# Reading the interface of a nanobody designed against a copper chaperone

The target is a copper chaperone/mercuric ion binding protein from Actinomycetota.

Target sequence: MTTTTCSVPEVSCETCKNAIEGAVGQVAGVAAVEVDVPAKTVTVRHDDRVGPDQLVEVIEDQGYDVAGHR

Starting nanobody, numbered sequentially along the chain: EVQLVESGGGLVQPGGSLRLSCAASGFTSSYHLMSWVRQAPGKGLEWVATINVRRGTEDYVDSVKGRFTISRDNAKKSLYLQMNSLRAEDTAVYYCAKAMSRIGELYFAYRGQGTLVTVSS

The two are predicted to dock like this:
Amino acid sequence: MTTTTCSVPEVSCETCKNAIEGAVGQVAGVAAVEVDVPAKTVTVRHDDRVGPDQLVEVIEDQGYDVAGHR
Amino acid sequence: EVQLVESGGGLVQPGGSLRLSCAASGFTSSYHLMSWVRQAPGKGLEWVATINVRRGTEDYVDSVKGRFTISRDNAKKSLYLQMNSLRAEDTAVYYCAKAMSRIGELYFAYRGQGTLVTVSS
Repeated sequence: MTTTTCSVPEVSCETCKNAIEGAVGQVAGVAAVEVDVPAKTVTVRHDDRVGPDQLVEVIEDQGYDVAGHR
Repeated sequence: EVQLVESGGGLVQPGGSLRLSCAASGFTSSYHLMSWVRQAPGKGLEWVATINVRRGTEDYVDSVKGRFTISRDNAKKSLYLQMNSLRAEDTAVYYCAKAMSRIGELYFAYRGQGTLVTVSS
């Protein structure tokens, strides 16, 4: 299992968090997702099937910019 | 800072057509969801259409399906709304907007000053 943390500066509310968690959580190979609204981060625990670029695209499909990932 | 500027509005007879344009400027990242919204005189804001920029998928409010087409020119970062078979109830100020999903709604983070469309005989 690998952990990827994306910086998502535009996340600002619980309904933003829930939309992102719902979308990311449906990706095959994702075991857990957590949006930290104060920190503006999306943290994803996933296996080797999931790449960081895929996570970025899923978040962008919800309309949010991703400033980077680690 | 991102700025959105709408154009192409005007006076048109019922059954006529107009094409609205939206130009984006600024140094921000690409917009991922873009929408047209409108506000009729004395009314609240109504969502009209949304496009997912990367995937090209489109969604429309029922009252404009088959008559309006949203599109984007990726090279110019311009958004368009082709409006055909216009009706008096389409009279409104039209805004383009950056959209973001929230549970049960879209949020419109940025929009321009709008362009007026008047449909009258």

All structures and changes in binding described here are computed from models of the interface, not measured.

## 1. Ile103Glu

In the binder's CDR3, Ile103 rests against target Asn18 and Ala19 and shares a backbone hydrogen bond with target Thr15. What does Ile103Glu do?

Result: The candidate comes out ahead in the prediction and becomes the running best. Glu103 keeps the backbone bond, packs against Thr15 and Asn18, and adds a hydrogen bond to Asn18. This patch of helix seems to suit a polar partner better than a purely hydrophobic one.

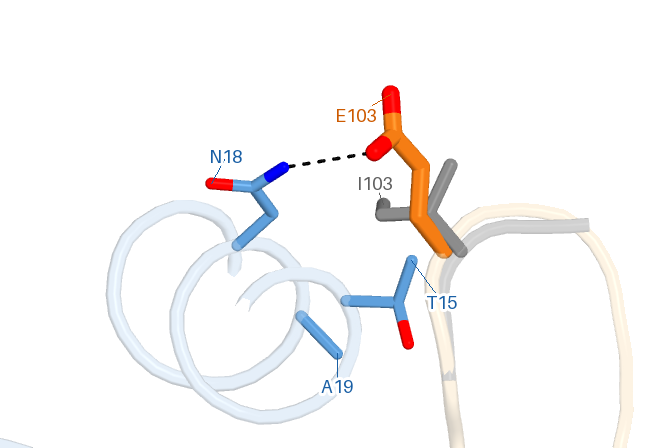
Ile103Glu, with the old side chain in gray, the new one in orange, and target Thr15, Asn18 and Ala19 in blue. Here and below, any dashes link polar atoms that lie close in one sampled model; the text follows the consensus of the predictions, so the two can differ.

## 2. Ala99Leu

Binder Ala99, in CDR3, only grazes target Gly63. How does the larger side chain of Ala99Leu fare?

Result: It comes out far behind in the prediction, and no reliable bound arrangement emerges. The position may have room for little more than a methyl group.

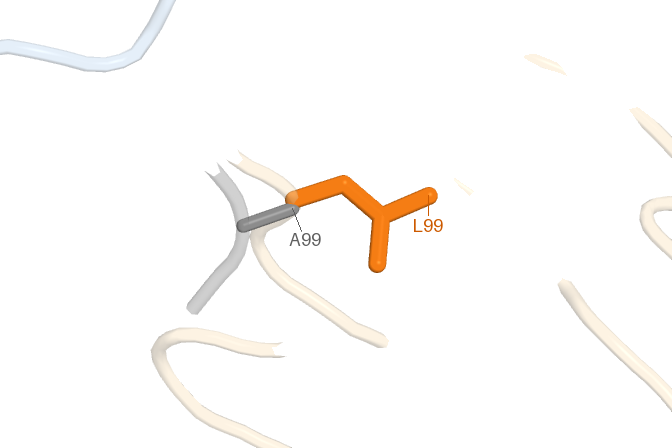
Ala99Leu, with no target residue near enough to be drawn.

## 3. Glu103Gly

Binder Glu103 packs against and hydrogen bonds to target Thr15 and Asn18. What happens when Glu103Gly removes its side chain?

Result: The prediction puts this candidate behind the running best, with its placement on the target uncertain. Glycine cannot supply side-chain contacts and probably loosens the loop as well.

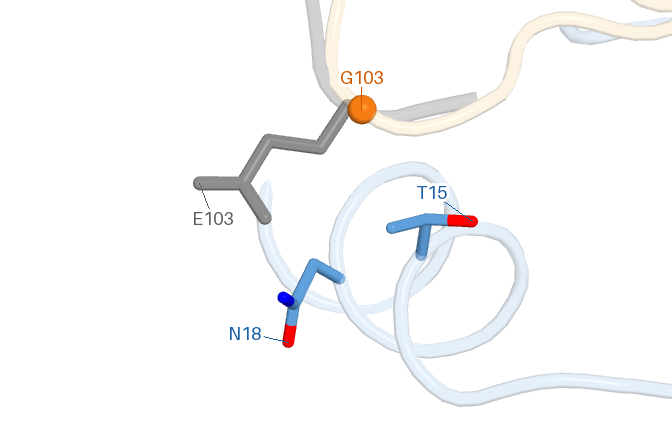
Glu103Gly beside target Thr15 and Asn18.

## 4. Ser101Arg

Ser101 in CDR3 makes backbone hydrogen bonds with target Gln62 and Tyr64, packs against Gln62 and has a further hydrogen bond to it. Where does Ser101Arg land?

Result: Far ahead in the prediction, making it the running best. Arg101 retains the backbone bonds and packing but drops the further bond. Elsewhere, binder Ser30 gains contact with target Asp65, binder Arg54 forms a salt bridge with target Glu60, and binder Lys98 loses its bridge to Asp65. Arg101 has no salt bridge of its own, and the contacts do not clearly explain so large a gain.

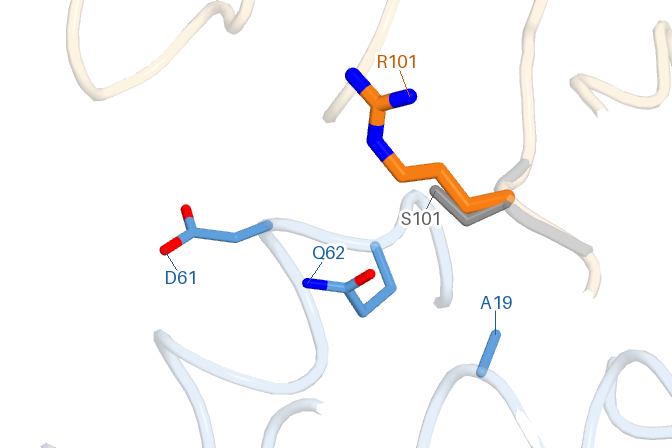
Ser101Arg with target Ala19, Asp61 and Gln62.

## 5. Arg54Tyr + Glu103Asp

Arg54 in CDR2 forms salt bridges with target Glu60 and Asp61 and bonds to the backbone of target Glu57, while binder Glu103 engages target Thr15 and Asn18. What follows from Arg54Tyr + Glu103Asp?

Result: The pair comes out far behind in the prediction and yields no dependable complex. Tyrosine may be too bulky, or aspartate too short to reach Asn18, but their effects cannot be separated.

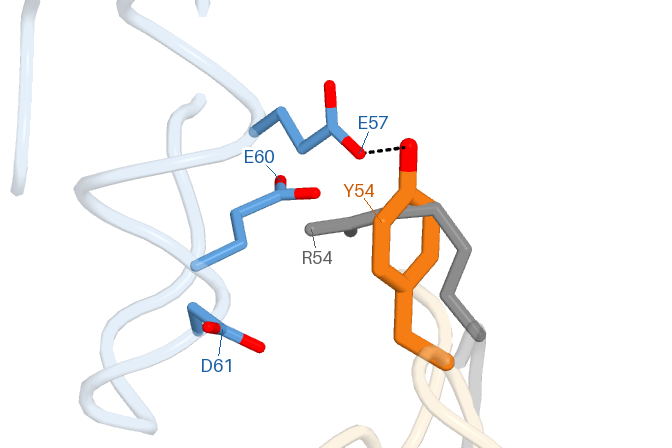
Arg54Tyr near target Glu57, Glu60 and Asp61.

## 6. Tyr31Leu + Arg54His

Tyr31 in CDR1 has no lasting contact with the target, whereas binder Arg54 meets target Glu57, Glu60 and Asp61. How does Tyr31Leu + Arg54His compare?

Result: This candidate comes out ahead in the prediction, and both substitutions join the running best. Leu31 also lacks a stable contact, and His54 merely brushes Glu60. Binder Leu33 now reaches Asp61, while binder Lys98 loses its hydrogen bond to the backbone of target Gly63. The Arg54 salt bridges appear dispensable, although neither substitution can be credited alone.

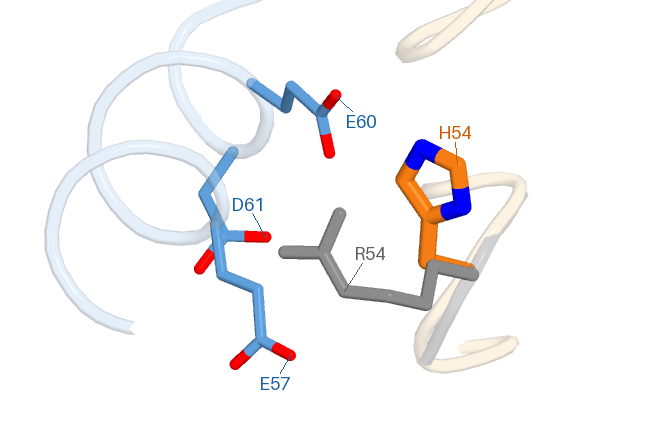
Arg54His near target Glu57, Glu60 and Asp61.

## 7. Ser29Glu

Ser29 in CDR1 makes only glancing contact with target Asp65. What is the effect of Ser29Glu?

Result: In the prediction, it comes out behind. Glu29 packs against Asp65 but also brings its negative charge close to target Glu10, and repulsion probably outweighs the added contact.

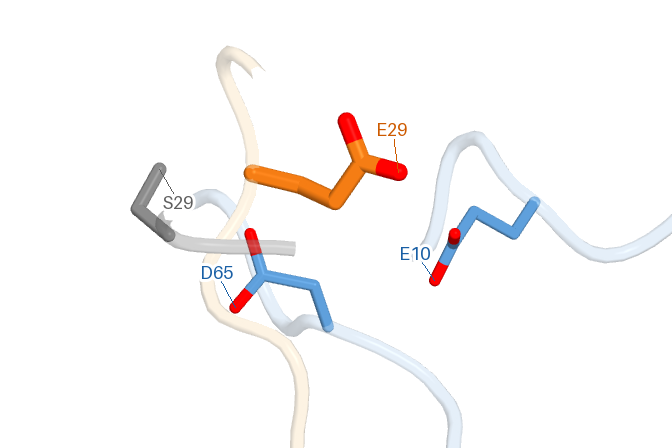
Ser29Glu with target Glu10 and Asp65, the old binder laid onto the new pose.

## 8. Ser30Gly + Arg101Ile

Binder Ser30 lies against target Asp65, and binder Arg101 makes backbone bonds with target Gln62 and Tyr64. How does Ser30Gly + Arg101Ile turn out?

Result: It falls far behind in the prediction, without a settled binding position. Isoleucine branches close to the backbone and could distort those bonds, while glycine could make CDR1 too flexible. Either or both may be responsible.

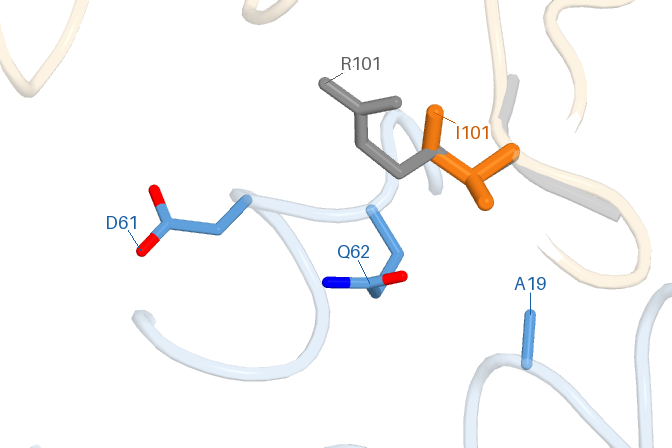
Arg101Ile with target Ala19, Asp61 and Gln62.

## 9. His32Arg

His32 in CDR1 sits against target Glu60, Gly63 and Asp65, with a hydrogen bond to Asp65. What does His32Arg bring to this acidic surface?

Result: The candidate comes out far behind in the prediction. Arg32 forms salt bridges with target Glu57, Glu60 and Asp61 but abandons Gly63 and Asp65. Asp65 also loses binder Ser30 and takes up binder Ser29 and Lys98 instead. The fit of histidine's compact ring seems to matter more than added charge pairing.

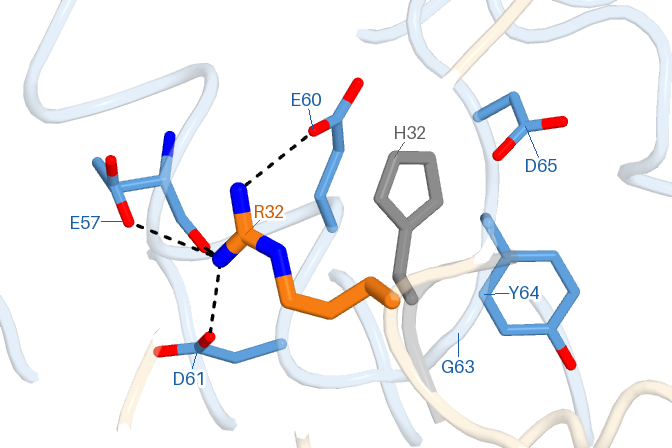
His32Arg among target Glu57, Glu60, Asp61, Gly63, Tyr64 and Asp65.

## 10. Ala99Tyr

In the running best, binder Ala99 lightly touches target Gln62 and Gly63. What happens with the aromatic ring of Ala99Tyr?

Result: The prediction leaves it far behind and cannot place it securely on the target. As with leucine, the likely trouble is too much bulk for the space.

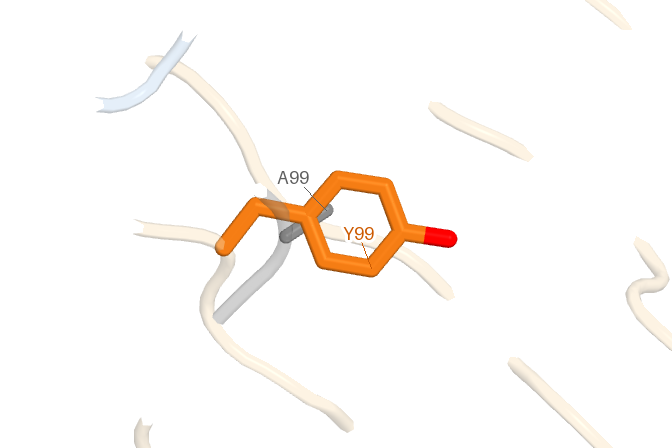
Ala99Tyr laid onto the earlier design's pose, with no target residue close enough to draw.

## 11. Met100Leu + Arg102Ser

In CDR3, Met100 packs against target Glu10, Gly63 and Tyr64, and Arg102 against target Cys13, Thr15 and Cys16. How does Met100Leu + Arg102Ser fare?

Result: Together they come out far behind in the prediction, with no trustworthy pose. Branched leucine may fit poorly where methionine lay, and serine may be too short to cover arginine's patch. The share of each is unknown.

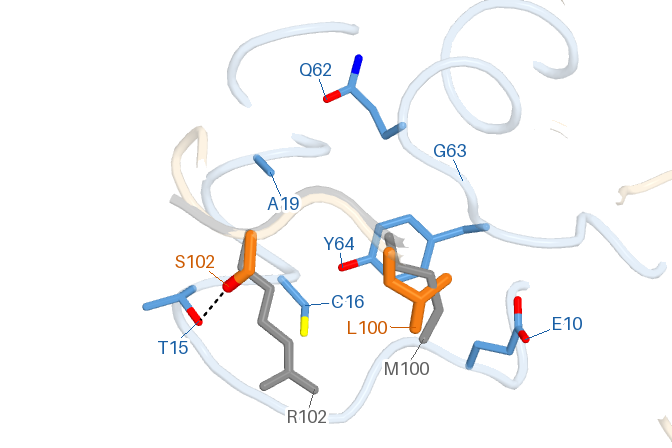
Met100Leu + Arg102Ser with target Glu10, Thr15, Cys16, Ala19, Gln62, Gly63 and Tyr64.

## 12. Met100Asp

Binder Met100 touches the target loops carrying Glu10, Gly63 and Tyr64. What does Met100Asp do on its own?

Result: It ends up far behind in the prediction, and the bound structure is uncertain. Aspartate probably gives up nonpolar packing while placing a negative charge near Glu10.

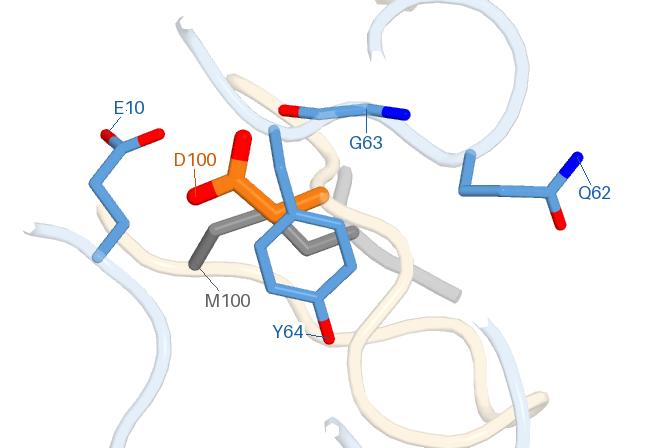
Met100Asp laid onto the earlier design's pose, with target Glu10, Gln62, Gly63 and Tyr64.

## 13. Leu33Tyr + Asn52Tyr

Leu33 in CDR1 covers target Asp61, Gln62 and Gly63, and Asn52 in CDR2 hydrogen bonds to Asp61. Where does Leu33Tyr + Asn52Tyr stand?

Result: Far behind in the prediction, with no convincing fit to the target. One or both rings may crowd the end of the target helix.

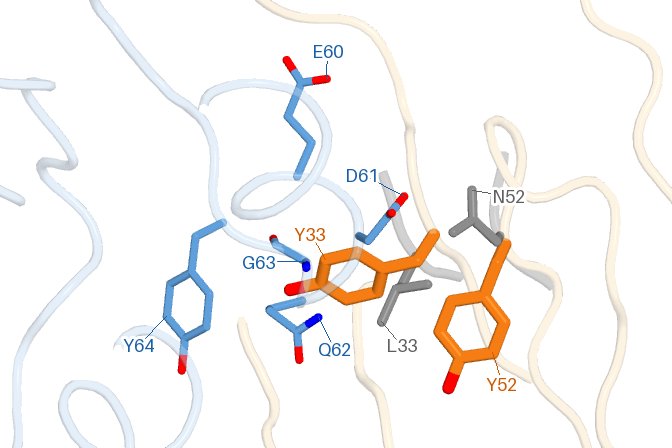
Leu33Tyr + Asn52Tyr laid onto the earlier design's pose, with target Glu60 through Tyr64.

## 14. Leu33Gly + Asn52Thr

Binder Leu33 and Asn52 both meet target Asp61. What if Leu33Gly + Asn52Thr makes them smaller instead?

Result: This pair also comes out far behind in the prediction and lacks a reliable pose. Glycine removes leucine's packing surface, and threonine may not reach Asp61, though neither substitution is tested alone.

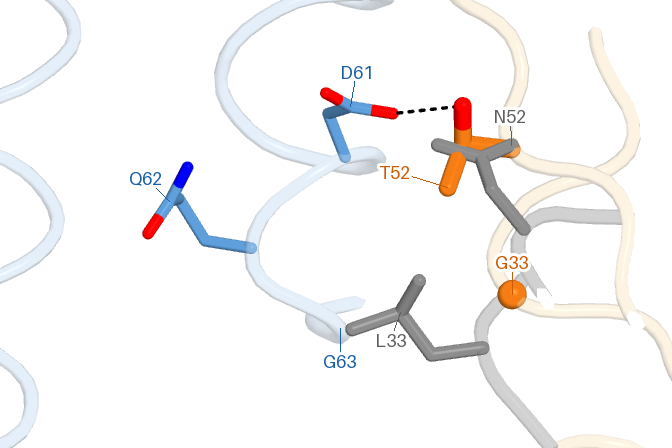
Leu33Gly + Asn52Thr beside target Asp61, Gln62 and Gly63.

## 15. Phe27Met + Arg101Gln

Phe27 in CDR1 just skims target Asp65, while binder Arg101 packs against target Gln62 and makes backbone bonds with it and target Tyr64. What comes of Phe27Met + Arg101Gln?

Result: The candidate comes out about level in the prediction, so the running best is unchanged. Met27 has no persistent target contact, and Gln101 reproduces arginine's contacts. This suggests that position 101 can do without a positive charge, provided the substitutions are not offsetting each other.

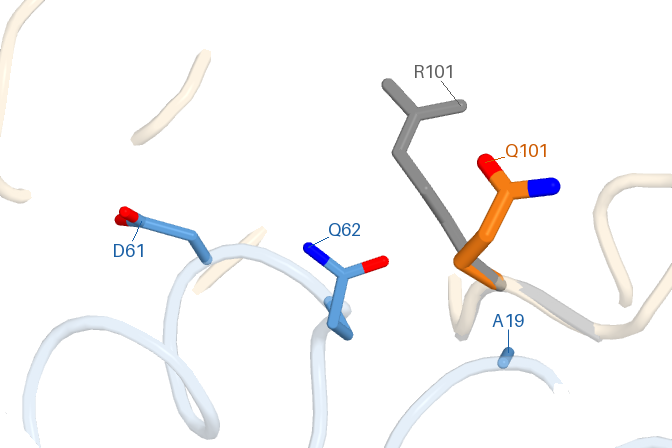
Arg101Gln with target Ala19, Asp61 and Gln62.

## 16. Arg55Lys

Arg55 in CDR2 packs against target Asp61 and forms a salt bridge with it. How does Arg55Lys, which keeps the charge, compare?

Result: Lysine comes out behind in the prediction. It preserves the contacts with Asp61 and even adds packing and a salt bridge with target Glu57, so the contacts do not explain the loss. Arginine's flat guanidinium group may simply pair better with Asp61.

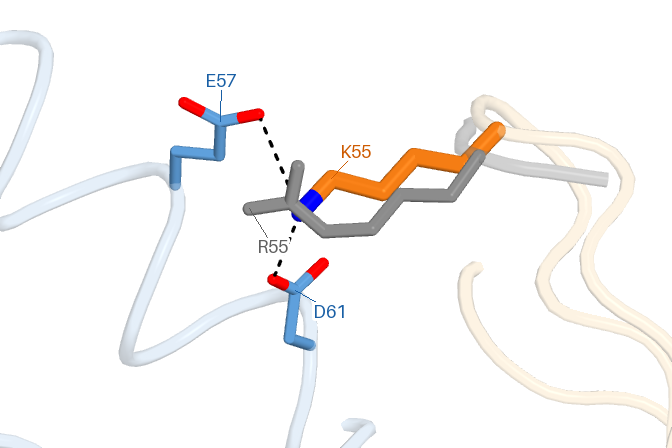
Arg55Lys beside target Glu57 and Asp61.

## 17. Arg55Tyr

Binder Arg55 remains paired with target Asp61. What does Arg55Tyr change?

Result: The prediction places it far behind. Tyr55 still packs against Asp61, but a hydrogen bond replaces the salt bridge. Among other shifts, binder His32 gains a hydrogen bond to Asp61 while losing its bond to target Asp65 and its packing against target Gly63. Since lysine costs less, positive charge probably matters here.

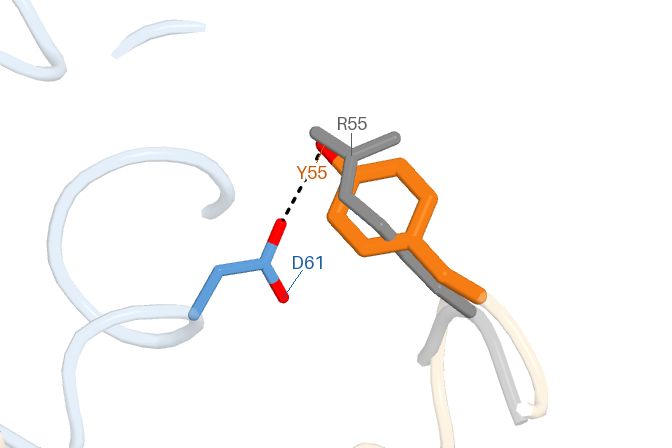
Arg55Tyr with target Asp61, the old binder laid onto the new pose.

## 18. Met100His

Binder Met100 rests against target Glu10, Gly63 and Tyr64. How does Met100His fare in that spot?

Result: Histidine comes out far behind in the prediction, leaving the complex poorly defined. Taken with aspartate and the candidate containing leucine, this suggests a site suited to a flexible, unbranched, nonpolar side chain.

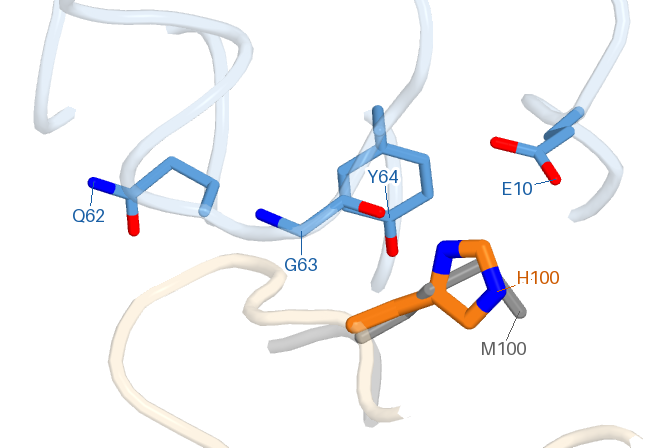
Met100His laid onto the earlier design's pose, with target Glu10, Gln62, Gly63 and Tyr64.

## 19. Arg102Ala

Binder Arg102 lies across target Cys13, Thr15 and Cys16 without forming a salt bridge. What is the effect of Arg102Ala?

Result: It comes out far behind in the prediction. Ala102 still touches Thr15 and Cys16 but no longer reaches Cys13. CDR1 contacts shift too: binder His32 leaves target Gly63 and trades its hydrogen bond with target Asp65 for one with target Glu60. Arginine's length may help seat the whole binder.

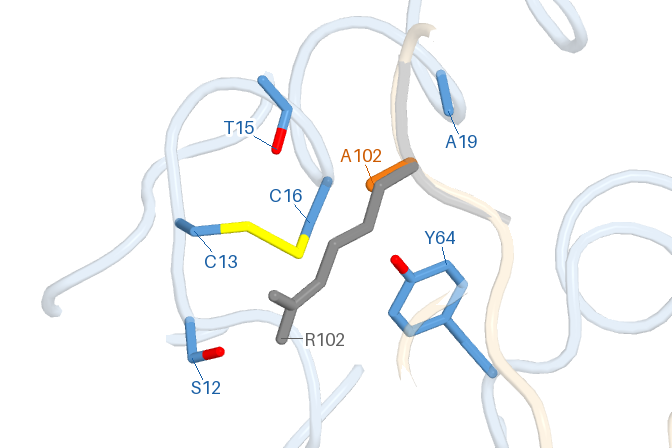
Arg102Ala with target Ser12, Cys13, Thr15, Cys16, Ala19 and Tyr64.

## What this target wants from a binder

The best design overall is candidate 6, which carries Tyr31Leu + Arg54His + Ser101Arg + Ile103Glu and comes out far ahead of the start in the prediction.

Final sequence: EVQLVESGGGLVQPGGSLRLSCAASGFTSSLHLMSWVRQAPGKGLEWVATINVHRGTEDYVDSVKGRFTISRDNAKKSLYLQMNSLRAEDTAVYYCAKAMRREGELYFAYRGQGTLVTVSS

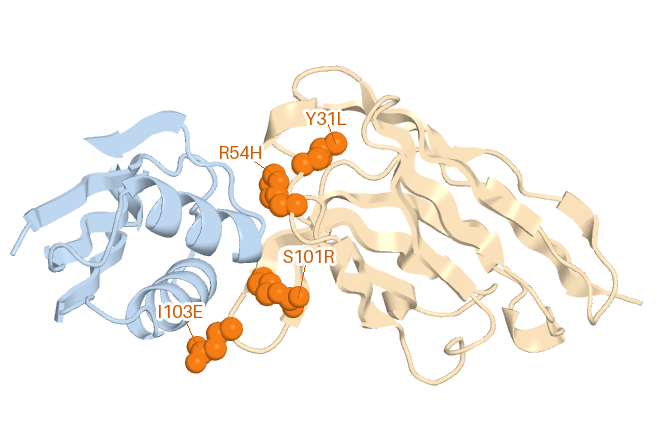
The whole final complex, with the target in pale blue, the binder in pale orange and the side chains that differ from the start as orange spheres.

In CDR3, the predictions favor a small residue at 99, methionine at 100 against target Glu10, Gly63 and Tyr64, and a long arginine at 102 reaching target Cys13. Position 101 bonds through its backbone to target Gln62 and Tyr64 and seems to prefer a long polar side chain, arginine or probably glutamine. At 103, glutamate is favored as a hydrogen-bonding partner for target Asn18. Binder Lys98 forms a salt bridge with target Glu10 but is never varied.

Along the target's acidic stretch from Glu57 to Asp65, the predictions favor binder His32 bonded to Asp65 and binder Arg55 paired with Asp61. Binder Ser30, Leu33 and Asn52 also contact this stretch and look worth keeping, though they are changed only in paired substitutions. Binder positions 27, 31 and 54 appear to allow some change.

The predictions disfavor bulk at binder position 99, replacing methionine at 100, shortening 102 or 103, and negative charge at 29. They also caution against chasing salt bridges: even on this acidic surface, a side chain that fits the local shape can come out ahead of one that pairs with more charges.